Client: The target is the T6SS immunity protein Tdi1 domain-containing protein from Actinomycetes.

Target sequence: MFDSLTTAYPLTDRRDVGDVSGLPEPVRGVLAALGGATLAGGFYRFHTVESALDGNRACNELIRGFAGAYHVFAFDWLGRELAVDVRGGQADGNVIMVDPEGAEYLHSDVPLSQWHDVVADQEEDPLVHRFFMEWRAANPTVGDLRFDQAVGYKQPLFLGGADAVENLELSDRDVYFSLCTQIAQQLRGNQ

Starting minibinder: MKPRVIRAMKQALRAIDDEEDREVIREYLEQVENSDDDEEIEEIYEAFYNFIKSIGLFQWRITFN

Predicted starting complex, target first:
């Protein structure tokens, strides 16, 4: 299930995943295998039990109706959360992405059992590894991303920020997600 | 809707190397950029999404409304 993924994007760090026994079955299997792993210097990171709880709370603040429907299992270099549909006790729900930048909720239409083969396919490049490499080339003194870091946009794209490396910066992952959430709430609440 | 669709098309251009496929996507992008009609933009997006599927590649799906 993960062999193609770790061939394309090698393990570069690993944290203790914690006790997976309380997780929904599809998430439990993923985290039992690779929970706490960092791939390719922070390009793709699997949650720990603790960080998944935090991620679920953050996603539920950003996107209405997240709680009870989805459960996070990973996050990428841009701080985007990967979650699986767990409604009805599904064993193999589809993967979605929660993107803090636009407060967006995007569908893969790919079940979790197949998702990591899609991530591993470098021609498809669903999480834009090419863009991550551009950023690393432009920022050679920044090492691998720590588990608490993500690359965020200096100026939000919806406010005219360019989708380019010049508009990217290393950020604290939780602070960046929270900032994006506050902006989204202000835009909703002020109307 | 327009900014979300433009972002999706630009991200597809970042991931796709085939120049013929890129030309098709650039044409969809131009059509969206020249439109202010949400219904028209949604139709262009659906054509773009179906094009990506037709060439066997992955695309994140935006849902509207």
């Amino acid at each position: 299930m993960f062999d193609s993924l770790t061939t394309a994007y090698p393990l570069t760090d690993r944290r203790d995943v914690g006790d997976v026994s309380g997780l929904p079955e599809p998430v439990r299997g993923v985290l039992a295998a690779l929970g706490g792993a960092t791939l390719a210097g922070g390009f793709y990171r699997f949650h720990t039990v603790e960080s998944a709880l935090d991620g679920n709370r953050a996603c539920n603040e950003l996107i209405r109706g997240f709680a009870g429907a989805y459960h996070v299992f990973a996050f990428d270099w841009l701080g985007r959360e990967l979650a699986v549909d767990v409604r009805g006790g599904q064993a193999d729900g589809n993967v979605i992405m929660v993107d803090p930048e636009g407060a967006e909720y995007l569908h893969s239409d790919v079940p979790l059992s197949q998702w990591h083969d899609v991530v591993a396919d470098q021609e498809e490049d669903p999480l834009v590894h090419r863009f991550f490499m551009e950023w690393r080339a432009a920022n050679p003194t920044v090492g691998d991303l720590r588990f608490d870091q993500a690359v965020g946009y200096k100026q939000p794209l919806f406010l005219g920020g360019a989708d380019a490396v010049e508009n990217l910066e290393l950020s604290d992952r939780d602070v960046y997600f929270s900032l994006c959430t506050q902006i989204a709430q202000q835009l909703r609440g002020n109307q | 809707m327009k900014p979300r669709v433009i972002r999706a098309m630009k991200q597809a251009l970042r991931a796709i190397d085939d120049e013929e496929d890129r030309e098709v996507i650039r044409e969809y992008l131009e059509q969206v950029e020249n439109s202010d009609d949400d219904e028209e933009i949604e139709e262009i997006y659906e054509a773009f999404y179906n094009f990506i599927k037709s060439i066997g590649l992955f695309q994140w799906r935006i849902t509207f409304n």

Consultant: All structures and binding effects here come from computation, not measurement.

Client: The first step makes two binder substitutions, R14F in helix 1 and F58K in the C-terminal loop. What happens?

Consultant: Predicted affinity falls sharply. Originally, R14 lies against target V128 and F131 and forms a salt bridge with D163, while F58 nestles among target residues including V110, W115, V118 and P126. The variant cannot be placed reliably, so its contacts are unknown. Losing a charge pair and putting lysine in a largely nonpolar site could both hurt.

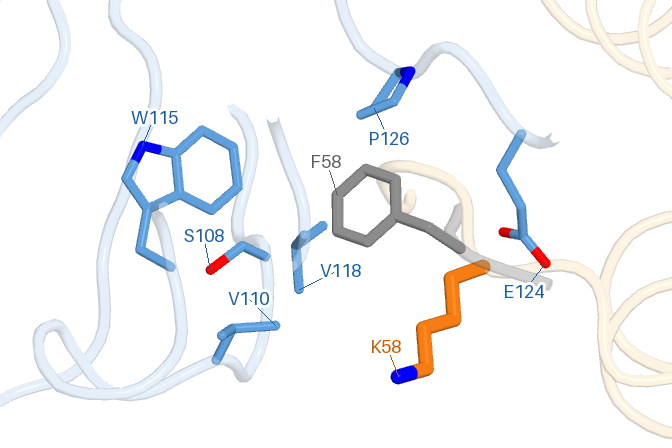
F58K is shown near target V110, W115, V118 and P126, with the old side chain gray, the new one orange and target residues blue. Only one of the repeated predictions is pictured each time, with dashes for its possible hydrogen bonds; only those that persist from model to model count as bonds in the text.

Client: What about T63N, near the binder's C-terminus?

Consultant: It is predicted to be harmless, but no help. Threonine and asparagine both just graze target H107, and binder W60 loses its contact with target L82 at no evident cost. The starting design stays.

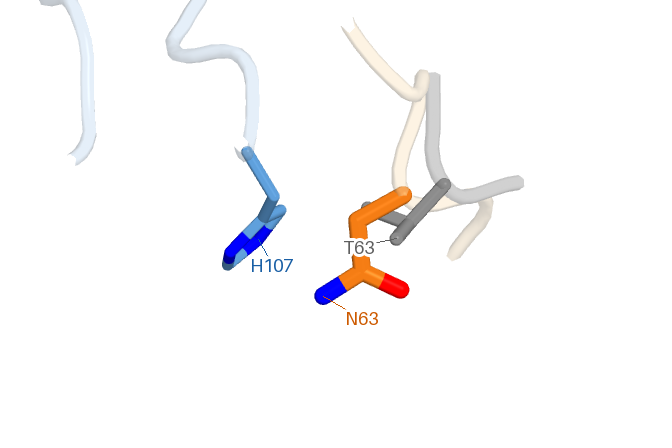
T63N is shown beside target H107.

Client: And Q11Y in helix 1, with R61N in the terminal loop?

Consultant: This variant is predicted to bind more weakly and is dropped. Where Q11 only skims the target, Y11 hydrogen-bonds to its R80 and D99. N61 keeps the backbone hydrogen bond with target H107 but loses arginine's packing against that residue. That loss, or tyrosine's bulk, may outweigh the new bonds.

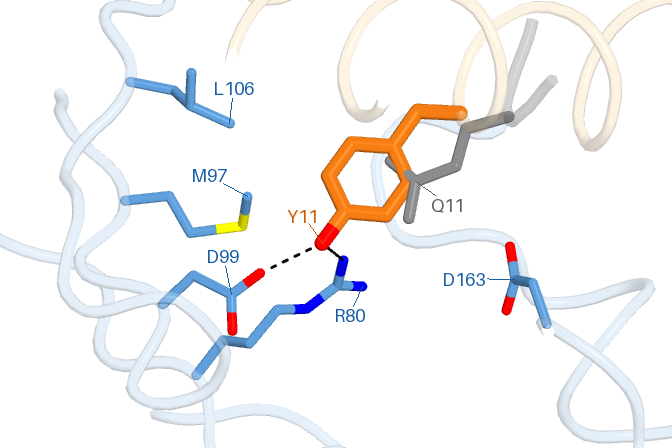
Q11Y is shown with target R80, D99 and D163.

Client: How does the binder fare with R14K and F58Y?

Consultant: The predicted effect is strongly negative, so neither is kept. No dependable bound arrangement emerges. Lysine preserves the charge but lacks arginine's broad hydrogen-bonding group for target D163, and tyrosine brings a hydroxyl to the site around target W115. Either might matter, although both look conservative.

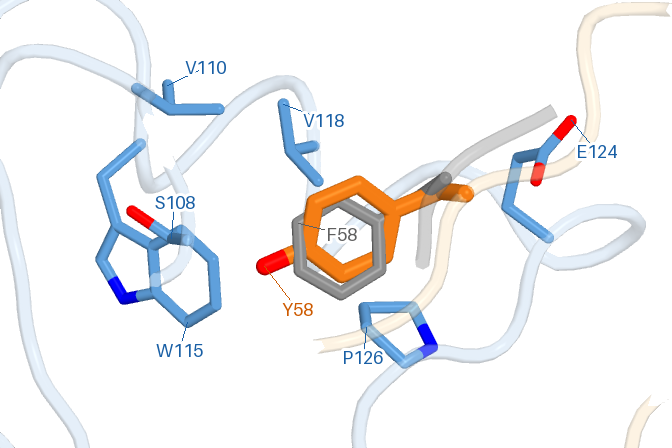
F58Y is shown among target V110, W115, V118 and P126.

Client: What comes of P3H and R7K, both in helix 1?

Consultant: The modelled interface improves. P3 has no stable contact, whereas H3 rests against target L157 and F158 and hydrogen-bonds to their backbone. K7 retains arginine's salt bridge to target D99 and adds one to E101, although binder R14 loses its bridge to target D163. The new foothold and the extra charge pairing may both contribute, and the two substitutions enter the best design so far.

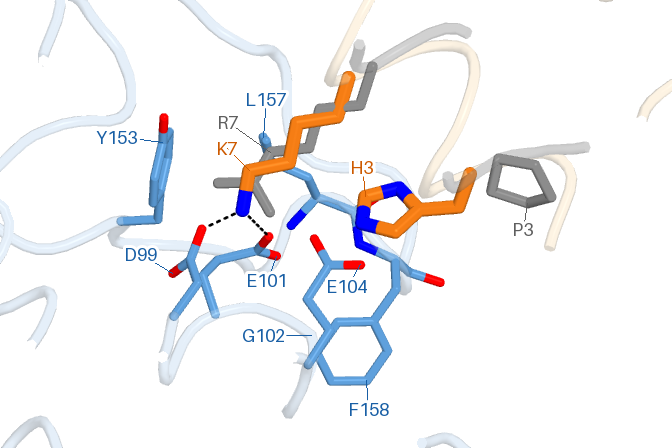
P3H and R7K are shown with target D99, E101, L157 and F158.

Client: On that design, what do L57H and T63N do in the terminal loop?

Consultant: Predicted affinity rises, and both are carried forward. L57 hardly reaches target E124, but H57 sits against it and hydrogen-bonds to the backbone of target E123. N63 now settles against target H107, and binder K7 gains a salt bridge to target E104, while binder F58 and W60 shed some packing. A polar ring plausibly suits this acidic loop better than leucine. T63N made no difference earlier, which points toward H57, though the background has since changed.

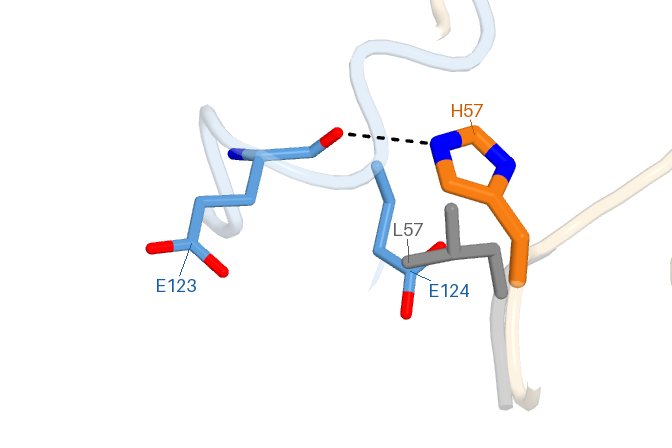
L57H is shown beside target E123 and E124.

Client: Next are R61L and N63Y, in the same loop.

Consultant: The modelled interface deteriorates badly, and the pair is discarded. Beforehand, both binder residues lean on target H107, and R61 also pairs with its backbone and forms a salt bridge to target D109. The variant has no trustworthy placement. Leucine cannot supply that bridge, and tyrosine may crowd the site, but their effects cannot be separated.

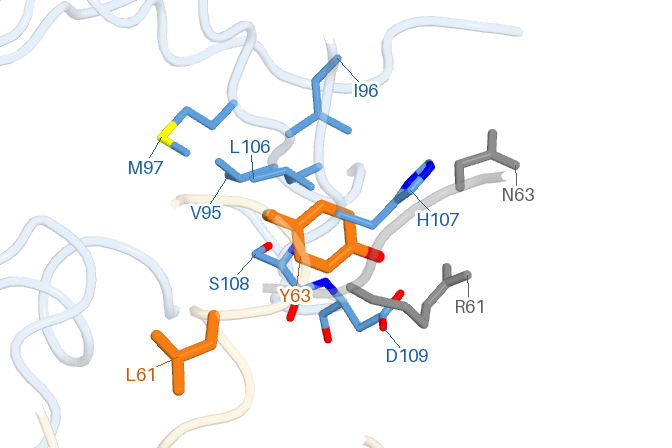
R61L and N63Y are overlaid on the earlier design's pose, near target L106, H107 and D109.

Client: What does F58K do by itself?

Consultant: It is predicted to be very harmful and is rejected. The ring normally fits against target W115, V118 and P126, and with lysine there is no convincing model of the complex. This step isolates position 58, suggesting that its site needs a nonpolar group and accommodates charge poorly.

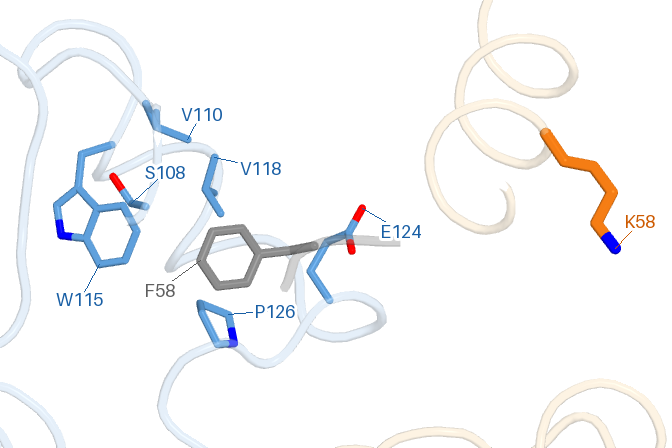
F58K is overlaid on the earlier design's pose, among target W115, V118 and P126.

Client: And Q31M, in helix 2?

Consultant: Predicted affinity is essentially unchanged. Neither side chain engages the target consistently, which probably explains it. The binder keeps Q31.

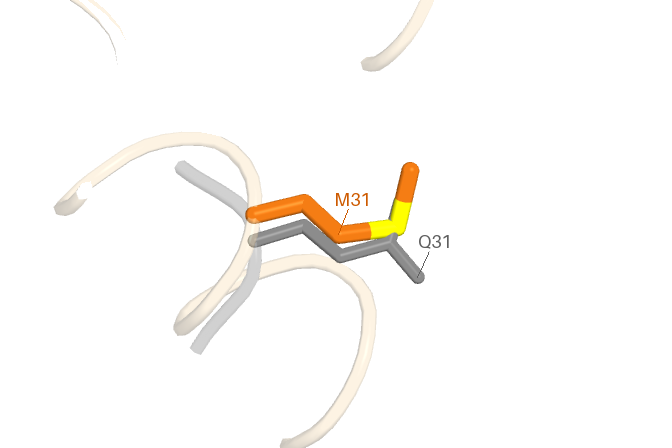
Q31M is shown with no target residue close enough to draw.

Client: Back in helix 1, what about Q11N?

Consultant: The binder is predicted to bind more tightly, making this the best design so far. Q11 only brushes target V128, Y153 and D163, whereas N11 fits against V128. Binder H3, F58 and W60 also gain packing with target L157, V110 and I96, respectively. The shorter amide may let the whole binder seat more snugly.

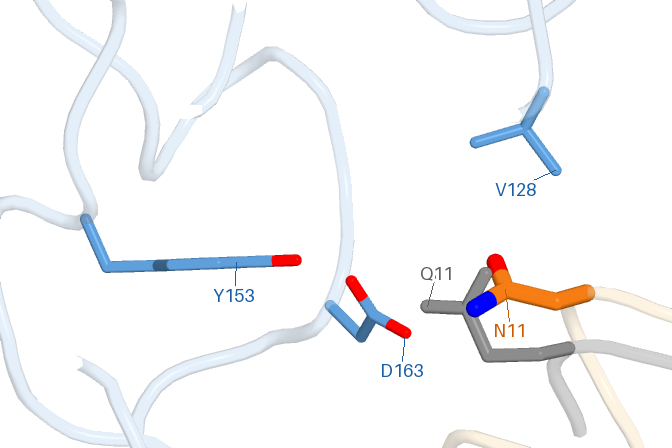
Q11N is shown with target V128, Y153 and D163.

Client: How about I16A, in the loop after helix 1?

Consultant: The predicted effect is negative, so I16 stays. Both residues make only glancing contact with target R130, so the local contacts don't explain it. Farther away, binder H57 loses its hold on target E123 and E124. Perhaps isoleucine's bulk supports the binder's shape.

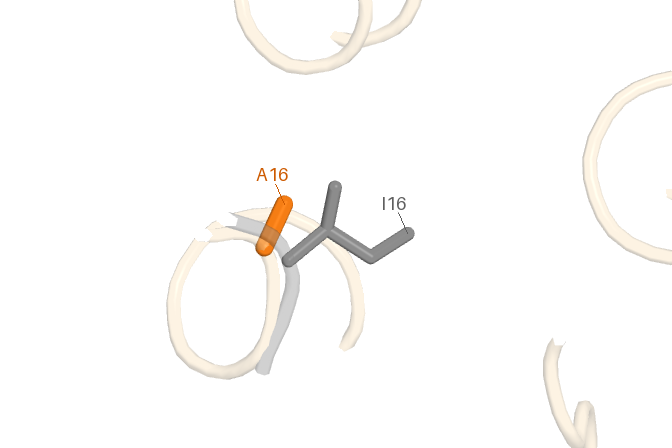
I16A is shown with no target residue within drawing range.

Client: What happens when R14K is paired with D17S, in the loop just beyond it?

Consultant: The design is predicted to bind far more weakly and is set aside. K14 still meets target V128 and F131 and keeps the D163 salt bridge, but the hydrogen bonds to target R130 and the D163 backbone disappear. S17 loses aspartate's salt bridge to target R130, and binder N11, F58 and W60 lose some packing. A loosened grip around target R130 and D163 is a likely cause, though neither substitution is isolated.

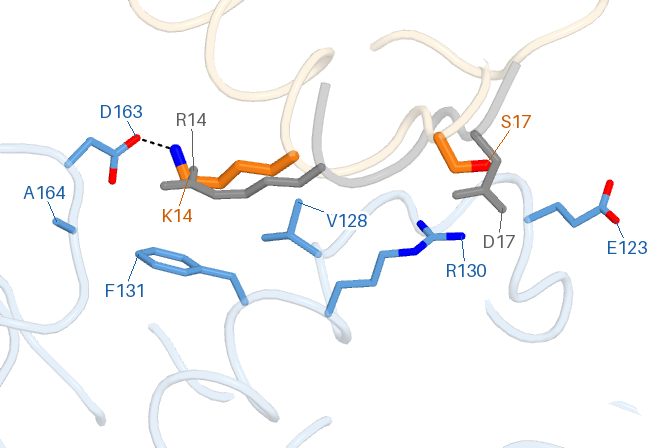
R14K and D17S are shown with target V128, R130, F131 and D163.

Client: And D21E in helix 2, with E42I in helix 3?

Consultant: The modelled interface holds about level. Neither position has a lasting target contact before or after. Binder R61 regains a salt bridge to target D109 without evident benefit, and the pair is not adopted.

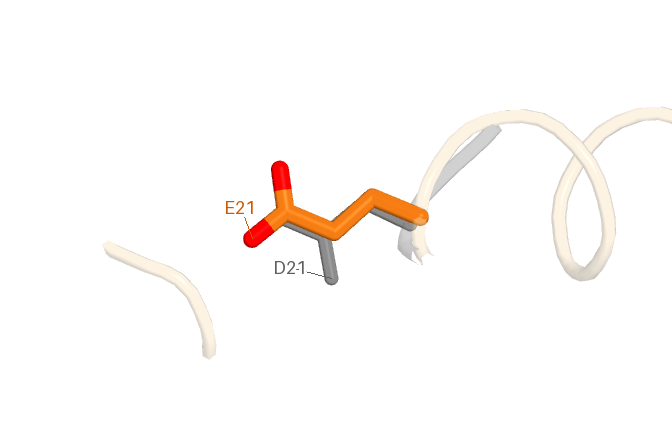
D21E is shown with no target residue near enough to include.

Client: What if D21E comes with R26E, also in helix 2?

Consultant: The predicted effect is neutral, and these are left out too. Even the charge reversal is tolerated, presumably because neither position engages the target. The bridge from binder R61 to target D109 again appears.

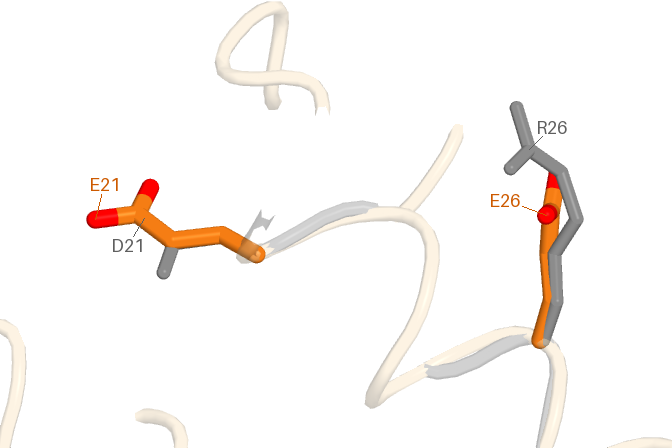
D21E and R26E are shown with no target residue close enough to draw.

Client: What about K7E in helix 1 and H57R in the terminal loop?

Consultant: Predicted affinity falls steeply, so neither is retained. E7 gives up lysine's salt bridges to target D99 and E101 and its contact with L157. R57 trades histidine's hydrogen bond and packing for a salt bridge to target E124. Binder A15 and D17 also let go of target R130. Repulsion between E7 and the acidic patch is a plausible cause, but H57R may share the blame.

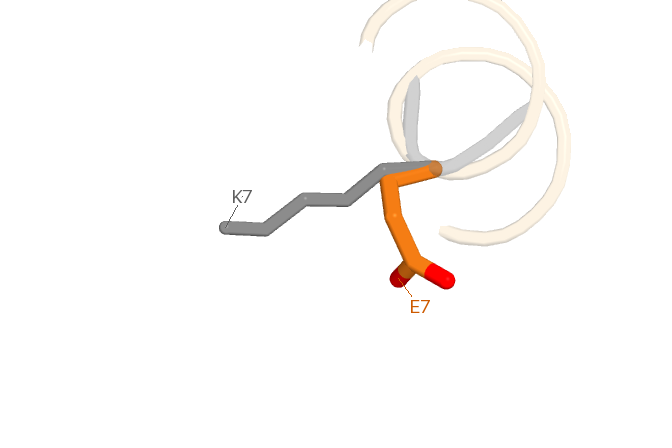
K7E is shown with the old binder laid onto the new pose and no target residue close enough to draw.

Client: Which design is best overall?

Consultant: The one carrying P3H, R7K, Q11N, L57H and T63N. It is predicted to bind far more tightly than the start, and its interface is modelled with confidence.

Final sequence: MKHRVIKAMKNALRAIDDEEDREVIREYLEQVENSDDDEEIEEIYEAFYNFIKSIGHFQWRINFN

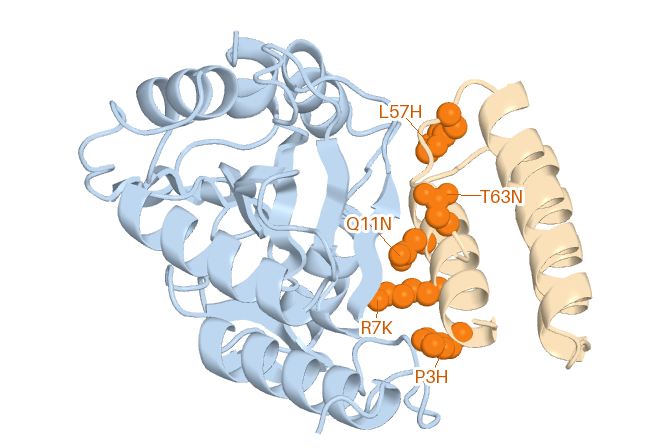
The final complex is shown with the target pale blue, the binder pale orange and side chains that differ from the start as orange spheres.

Client: So what does this target want from a binder?

Consultant: The predictions favor two gripping regions. Along helix 1, they favor histidine at 3 against target L157 and F158, positive charges at 4 and 7 facing target E104, D99 and E101, and a compact asparagine at 11 beside target V128. Arginine at 14 and the nearby aspartate at 17 complement target D163 and R130.

In the terminal loop, they favor histidine at 57 by target E123 and E124, phenylalanine at 58 against target W115 and V118, and arginine at 61 along target H107. Binder W60, never varied, sets a large aromatic ring among target L82, I96, M97 and L106.

The clearest things to avoid are lysine at 58 and trimming I16 to alanine. Paired substitutions also caution against an acid at 7 or replacing R14 or R61. The substitutions tried away from the interface in helices 2 and 3 leave predicted affinity about where it is.